# Mutations in a minibinder directed at a Brochothrix thermosphacta protein

The target was a bacterial Pleckstrin homology domain-containing protein from Brochothrix thermosphacta, of which the sequence used may represent one domain. The site comprised helical segments near both ends of the chain and adjoining loops, and mixed hydrophobic with charged side chains.

Target sequence: MSTLKALNDSKSEGLEKILHTINHLSSSNIHIRKHLEVSHRQSFTIYDMLSDAKIGSITANYQADTITIQSQVHSDIRLYTITEPKDYLKLLFYLSDIK

Starting 90-residue minibinder: DEEEDEDEEEEEEREDFELIREIIALAKVAKELLEIMKKFMKIKIKAAKTKEEAKNIIKESDKEIIEFFKMLFLYIIKMIKKYKKKRKKS

Structure prediction before any mutation:
Amino acid sequence: MSTLKALNDSKSEGLEKILHTINHLSSSNIHIRKHLEVSHRQSFTIYDMLSDAKIGSITANYQADTITIQSQVHSDIRLYTITEPKDYLKLLFYLSDIK
Amino acid sequence: DEEEDEDEEEEEEREDFELIREIIALAKVAKELLEIMKKFMKIKIKAAKTKEEAKNIIKESDKEIIEFFKMLFLYIIKMIKKYKKKRKKS
Repeated sequence: MSTLKALNDSKSEGLEKILHTINHLSSSNIHIRKHLEVSHRQSFTIYDMLSDAKIGSITANYQADTITIQSQVHSDIRLYTITEPKDYLKLLFYLSDIK
Repeated sequence: DEEEDEDEEEEEEREDFELIREIIALAKVAKELLEIMKKFMKIKIKAAKTKEEAKNIIKESDKEIIEFFKMLFLYIIKMIKKYKKKRKKS
């Protein structure tokens, strides 16, 4: 297993754990489902907890060290560079209040 | 009403337990992220060409760890505020 693959797997695992935490927090009004995982990329779909409507998406690119969050409600795109684990906490702050 | 008081106390204990469970879940994720932080630092140090570069990497890693805990603490305060708001409305 290459060093790069091991790092990307660790980044992917970290993101999944943050999103899992958001799904289990009673204060969140969304739920997030994994959509696709291909090579160095992952995508997730954000749903409104009550209506079950798609309200956004999350796309991670581990080669570019980026996570992009698109809000379909606000027509907004947020880009995060994930070079440090504290950047995952920025996602938690943003996603807990996305509505 | 004694019956209503007892039910309210039980609900408050459940809500406190749920908050503690959520904090514990967050702490587990934070532990994983700190392990990733260590991995990143070690890789950067191995790639360092000079002793000065390695010292700067460690200094920046210490700075990032401090910022990580500051952000985690702020998130926990946010959770507690939301919990207190919910509790007072019920």

All structures and binding effects described here were computed, and none was measured. Each mutant was compared with the parent sequence, meaning the best design up to that point. Mutation codes always refer to the binder.

In the starting model, binder helix 1 laid Val29, Leu33, Ile36 and Phe40 along a target surface that included Leu7, Ile18, Pro85 and Tyr88. Helix 2 covered target Leu89 and Phe93, with salt bridges to target Lys86 and Asp97 at either end.

## The middle of helix 1 and the flanks of helix 2

Per the model, L74Y moved binding neither up nor down, and the parent sequence was retained. Binder Leu74, on helix 2, had only grazed target Phe93. The mutant could not be placed reliably, so the role of the tyrosine remained unknown.

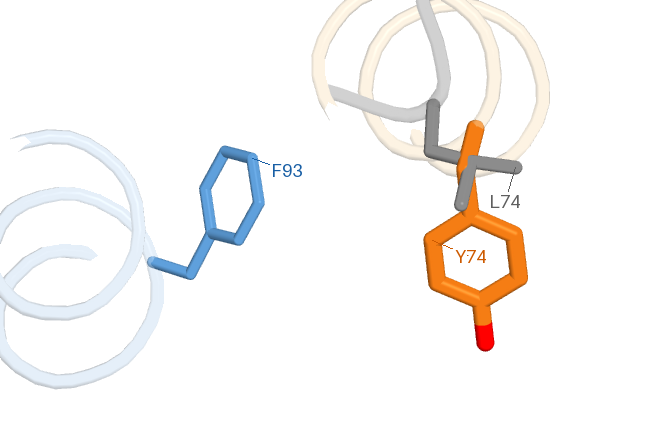
L74Y beside target Phe93, with the old side chain in gray, the new one in orange and the target in blue. Throughout, dashed lines are the polar contacts of just the one model drawn; the text goes by what most predictions agree on, which may be fewer bonds.

The V29N+E32K+Y75H mutant was predicted to perform worse than the parent sequence and was discarded. Binder Val29 had packed against target Lys17, Ile18 and Thr21, binder Glu32 had paired with target Lys17, and binder Tyr75 had covered target Leu25, Leu92 and Phe93. No dependable pose emerged. Lost hydrophobic surface and repulsion between lysines were plausible but inseparable causes.

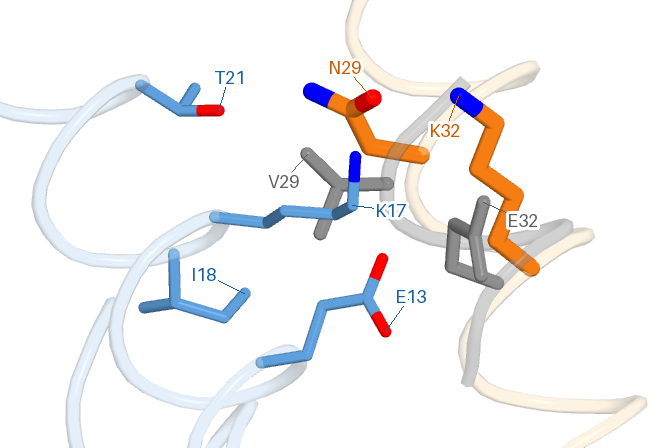
V29N and E32K, overlaid on the earlier design's pose, with target Glu13, Lys17, Ile18 and Thr21.

Predicted affinity following I36M turned out higher, and the mutation was carried forward. On helix 1, Ile36 had touched target Ser10 and Pro85, whereas methionine met target Pro85 and Tyr88. Its longer, flexible chain probably reached the aromatic ring more easily, outweighing the lost contact between binder Val29 and target Ile18.

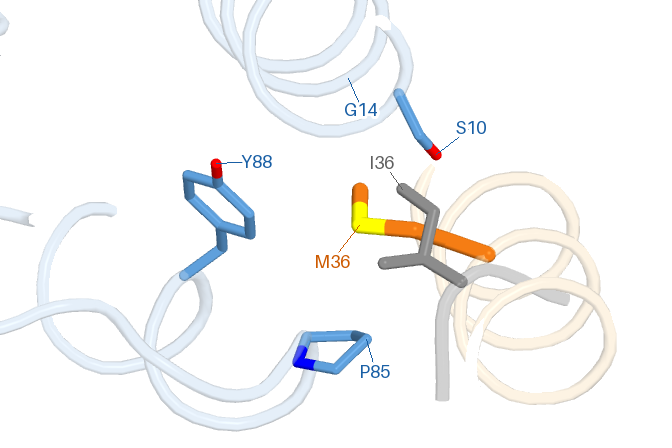
I36M with target Ser10, Gly14, Pro85 and Tyr88.

E64R probably made a worse binder, according to the prediction, and was not kept. On helix 2, Glu64 had formed a salt bridge with target Lys86. Arginine paired with target Glu84 instead, while binder Lys44 lost its own bridge to that residue and binder Glu67 ceased to pack against target Lys86. The new ion pair may simply have displaced an existing one.

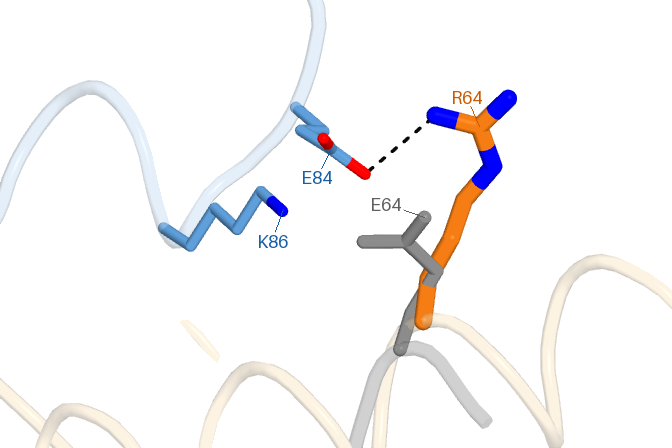
E64R with target Glu84 and Lys86.

With E32Q+Y75Q, the binder was expected to engage the target less readily, so the parent sequence stood. The mutations removed the charge that paired with target Lys17 and the ring that lay against target Leu92, Phe93 and Ser96. Either loss could have mattered, and the mutant's position on the target was uncertain.

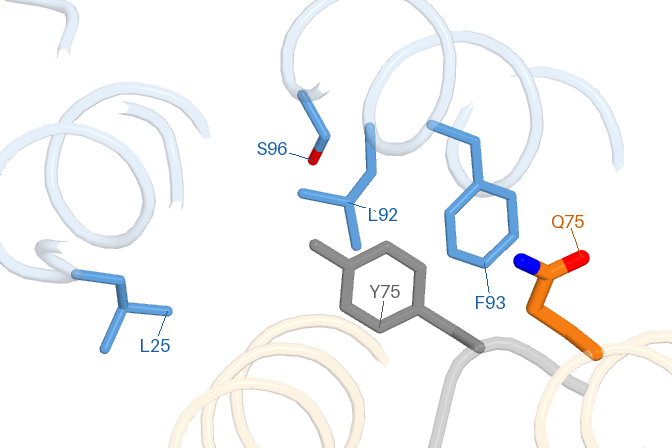
Y75Q with target Leu25, Leu92, Phe93 and Ser96.

Modelled binding moved upward after E32I, which entered the parent sequence. This helix 1 position exchanged a salt bridge with target Lys17 for packing against target Lys17 and Ile18. Binder Val29 also gained target Ile18 and Leu92, although binder Glu22 lost its hydrogen bonds to target Ser26. Covering the lysine's aliphatic stem and its hydrophobic neighbor was apparently worth more than the ion pair.

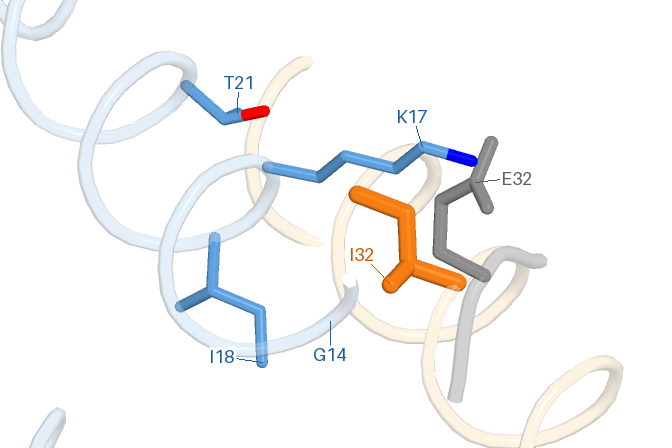
E32I with target Gly14, Lys17, Ile18 and Thr21.

## The packing face and its polar margins

The E22M+F40W+Y75I+K78Y mutant was predicted to perform on par with the parent sequence and was not adopted. Binder Trp40 hydrogen-bonded to target Ser10 and reached target Thr83 and Glu84, while binder Ile75 packed against target Leu89 and Phe93. Binder Met22, however, gave up a hydrogen bond to target Ser27, and binder Tyr78 gave up polar links that included a salt bridge to target Asp97. Gains and losses may have cancelled.

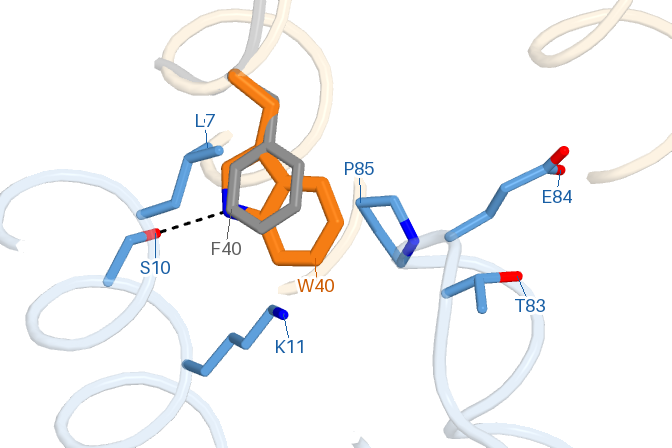
F40W with target Leu7, Ser10, Lys11, Thr83, Glu84 and Pro85.

Computed affinity following I32V turned out lower, so isoleucine stayed. Valine touched target Gly14 and Lys17 but no longer Ile18, and binder Ala25, Lys28 and Val29 lost contact with target Leu25, Thr21 and Leu92, respectively. Isoleucine's extra carbon seemed to help seat this whole stretch of helix 1.

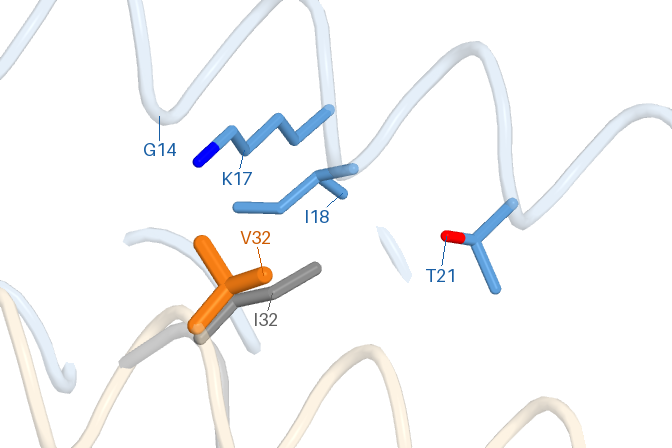
I32V with target Gly14, Lys17, Ile18 and Thr21.

R21S+I32F+F40E was predicted to give a far worse binder and was rejected. Binder Arg21 had been peripheral, but Ile32 had fitted against target Lys17 and Ile18, and binder Phe40 against target Leu7, Ser10, Lys11 and Pro85. A carboxylate on that largely nonpolar patch, or an oversized ring at position 32, could have been costly. No reliable pose was available to distinguish them.

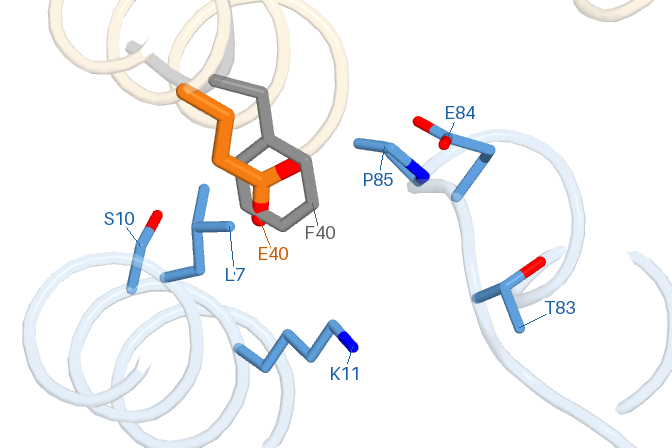
F40E, overlaid on the earlier design's pose, with target Leu7, Ser10, Lys11, Thr83, Glu84 and Pro85.

Carrying E18V+E64P, the binder was expected to bind about as before, and neither mutation was kept. Binder Val18 only brushed target Ser26. Binder Pro64 still packed against target Lys86 but left target Glu84, near which the glutamate had placed a like charge. Relief of that repulsion may have offset proline's usual cost in a helix.

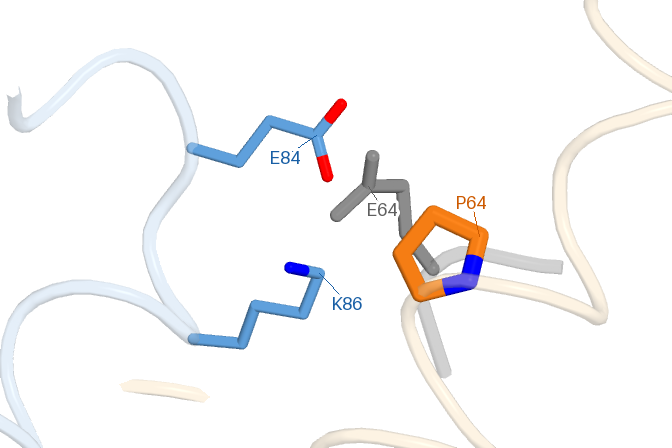
E64P with target Glu84 and Lys86.

Per the model, K39V+F68I moved binding upward, and both mutations were carried forward. On helix 1, Lys39 had paired with target Glu13 while lying near the like charge of target Lys17; valine packed against target Ser10 instead. On helix 2, Ile68 preserved phenylalanine's contacts with target Lys86 and Leu89. Binder Glu22 also regained hydrogen bonds to target Ser26. Reduced repulsion or a better fit could have contributed, but neither mutation was tested alone.

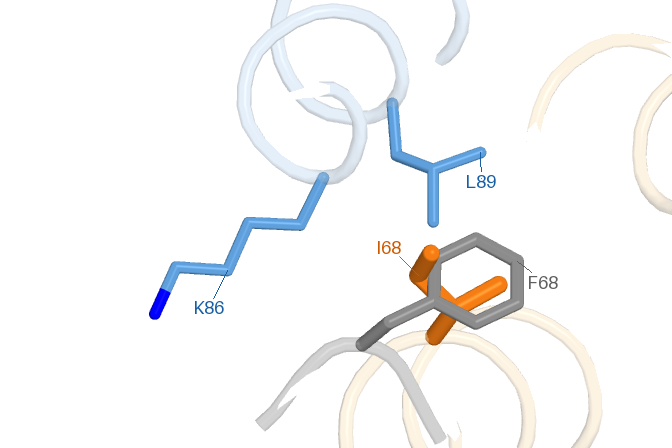
F68I with target Lys86 and Leu89.

The L33R mutant performed worse than the parent sequence in the prediction and was dropped. Binder Leu33, in the middle of the helix 1 face, had rested on target Pro85 and Leu89. Arginine reached target Tyr88 and hydrogen-bonded to the backbone of target Thr83, but left Leu89, and binder Met36 and Phe40 both lost target Pro85. A long, charged side chain probably disturbed this hydrophobic cluster.

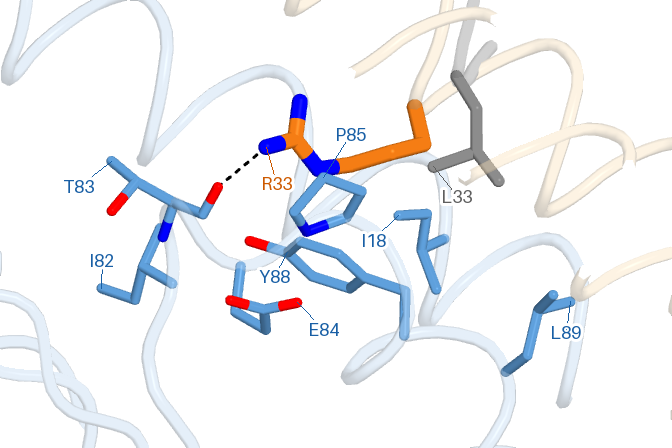
L33R with target Ile18, Ile82, Thr83, Glu84, Pro85, Tyr88 and Leu89.

## The ends of the interface and adjoining helical positions

Predicted affinity following D16Y+E67D+Y75R turned out higher, and this mutant became the parent sequence. On helix 2, Arg75 kept tyrosine's packing against target Phe93 and replaced its contacts with target Ser96 by a salt bridge to target Asp97. Binder Asp67 preserved the bridge to target Lys86, which binder Glu64 now also engaged, and binder position 16 had no stable contact before or after. Arg75 was the likeliest contributor, although its effect was not isolated.

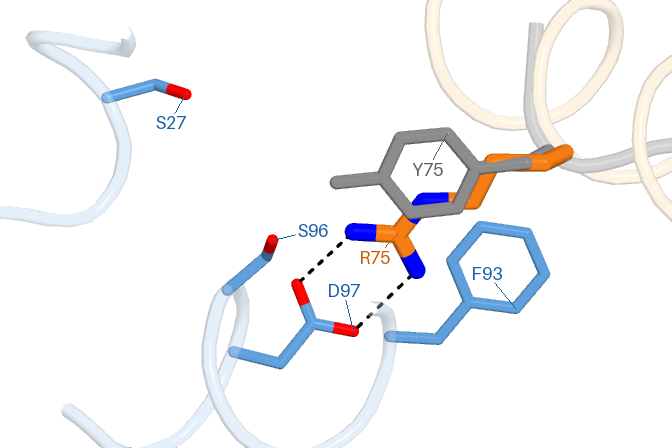
Y75R with target Ser27, Phe93, Ser96 and Asp97.

By the model's estimate, E18N+A25V+L33V+A47E probably made a better binder, and all four helix 1 mutations were kept. Val25 packed against target Leu25 and Ser26, where alanine had made little contact, and binder Glu47 added a hydrogen bond to target Thr3. Binder Val33 retained target Pro85 and Leu89 but lost Tyr88. Binder Asn18 traded a hydrogen bond to target Ser26 for packing against Ser27, while binder Arg21 gained hydrogen bonds to the backbone of target Leu25 and Ser26. Together, the mutations appeared to secure both ends of the interface.

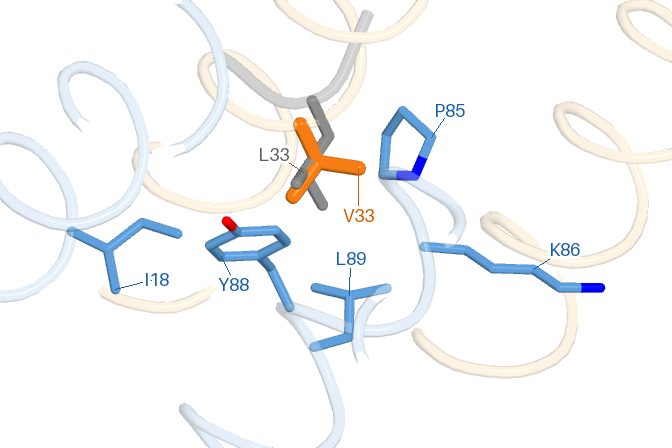
L33V with target Ile18, Pro85, Lys86, Tyr88 and Leu89.

With E22R+L26F+M36Y+I43A, the binder was predicted to bind far less readily, and the set was discarded. Binder Arg22 lost glutamate's hydrogen bonds to target Ser26 and Ser27, and binder Arg21 released the neighboring backbone. Binder Tyr36 left target Pro85 and Tyr88, while binder Ala43 no longer reached target Thr3, Ala6 or Leu7. New packing by binder Phe26 against target Leu92, Phe93 and Ser96 evidently did not compensate.

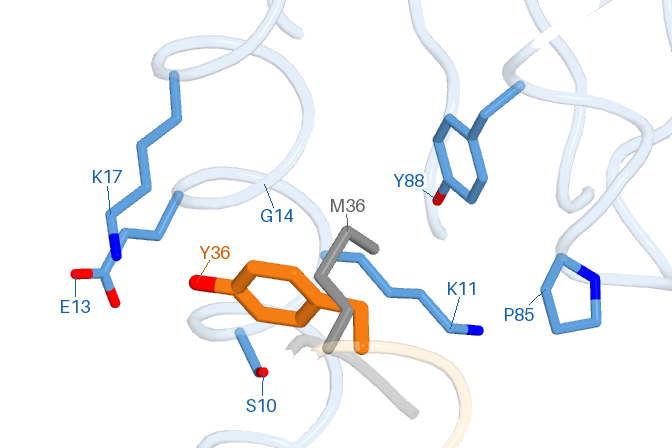
M36Y with target Ser10, Lys11, Glu13, Gly14, Lys17, Pro85 and Tyr88.

Modelled binding after E4A moved neither up nor down, leaving the parent sequence in place. Neither side chain made stable target contact from this position near the binder's amino terminus, consistent with a neutral change.

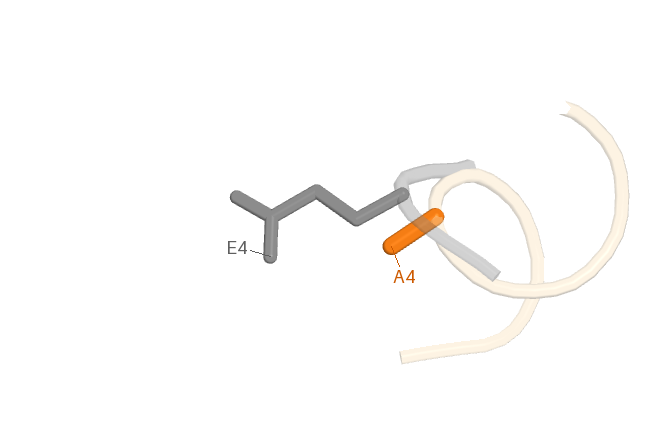
E4A, with no target residue near enough to be drawn.

The E64P+M71K mutant was predicted to perform worse than the parent sequence and was not retained. On helix 2, Met71 had packed against target Lys86, Leu89 and Lys90. Lysine kept only the Leu89 packing and brought a positive charge near target Lys86, while binder Pro64 lost a hydrogen bond to that residue's backbone. Because E64P had been tolerated earlier, M71K was the stronger suspect, although the sequence background had differed.

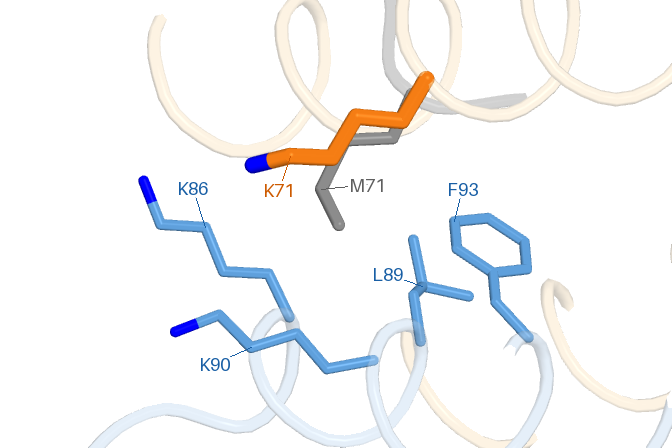
M71K with target Lys86, Leu89, Lys90 and Phe93.

Computed affinity following N18Y turned out lower, and asparagine was retained. Binder Asn18 had packed against target Ser27, whereas tyrosine found no lasting contact. Binder Arg21 and Glu22 also lost hydrogen bonds to target Ser26, suggesting that the bulky ring unsettled the polar network at this loop.

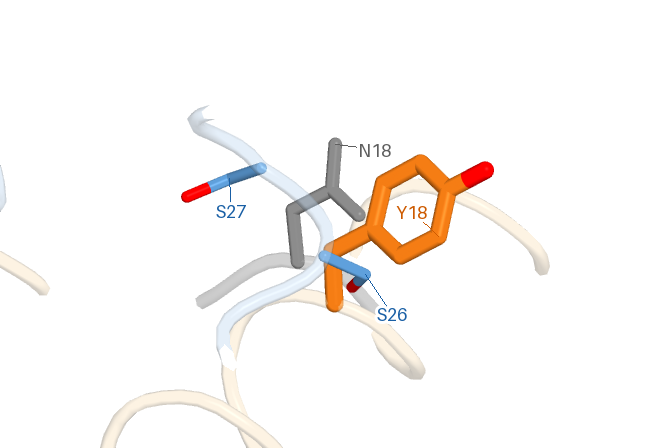
N18Y with target Ser26 and Ser27.

R21Y+L26R+E47D+R75E gave what was predicted to be a far worse binder and was rejected. Binder Glu75 still touched target Phe93 but could not pair with target Asp97, and the shorter binder Asp47 lost the hydrogen bond to target Thr3. Binder Tyr21 bonded to the backbone of target His24 in place of Leu25 and Ser26, while binder Arg26 brought a charged side chain against target Leu92. Several of these changes may have added to the loss.

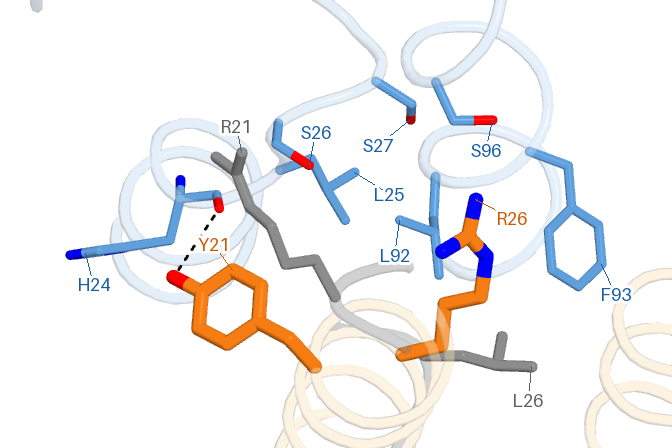
R21Y and L26R with target His24, Leu25, Ser26, Ser27, Leu92, Phe93 and Ser96.

## The interface as a whole

The best design was the parent sequence established by E18N+A25V+L33V+A47E. Relative to the start, it carried D16Y+E18N+A25V+E32I+L33V+I36M+K39V+A47E+E67D+F68I+Y75R. It was predicted to bind far better, and its interface was modelled with confidence.

Final sequence: DEEEDEDEEEEEEREYFNLIREIIVLAKVAKIVLEMMKVFMKIKIKEAKTKEEAKNIIKESDKEIIDIFKMLFLRIIKMIKKYKKKRKKS

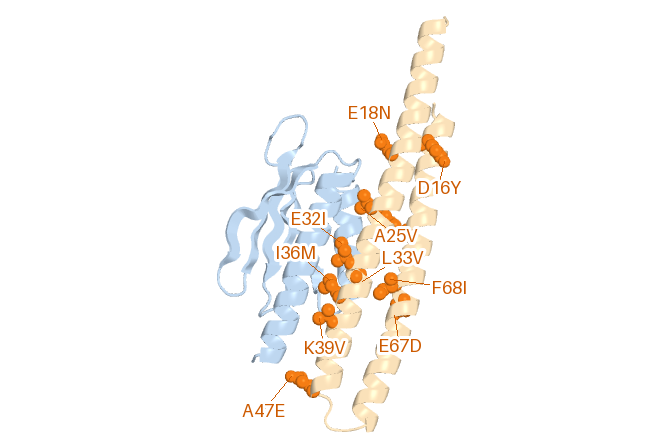
The final complex, with the target in pale blue, the binder in pale orange and side chains that differ from the start as orange spheres.

The predictions favored a hydrophobic stripe along binder helix 1, formed by Val25, Val29, Ile32, Val33, Met36, Phe40 and Ile43. Single mutations gave the firmest evidence, supporting isoleucine at 32 to reach target Ile18, methionine at 36 to span target Pro85 and Tyr88, and an aliphatic residue over arginine at 33. On helix 2, the favored design covered target Leu89 with nonpolar Ile68, Met71 and Leu72.

Around this core, the predictions favored matched polar partners, mostly on the evidence of combined mutations. These were binder Asn18, Arg21 and Glu22 at the target's Ser26–Ser27 loop, binder Glu47 at target Thr3, an acidic binder residue 67 beside target Lys86, and binder Arg75 across target Phe93 and Asp97. They disfavored shortening binder residue 32, placing tyrosine at 18, and introducing arginine at 33 or 64. Less directly, they argued against lysine at 71, acidic residues at 40 or 75, tyrosine at 36 and truncation at 43.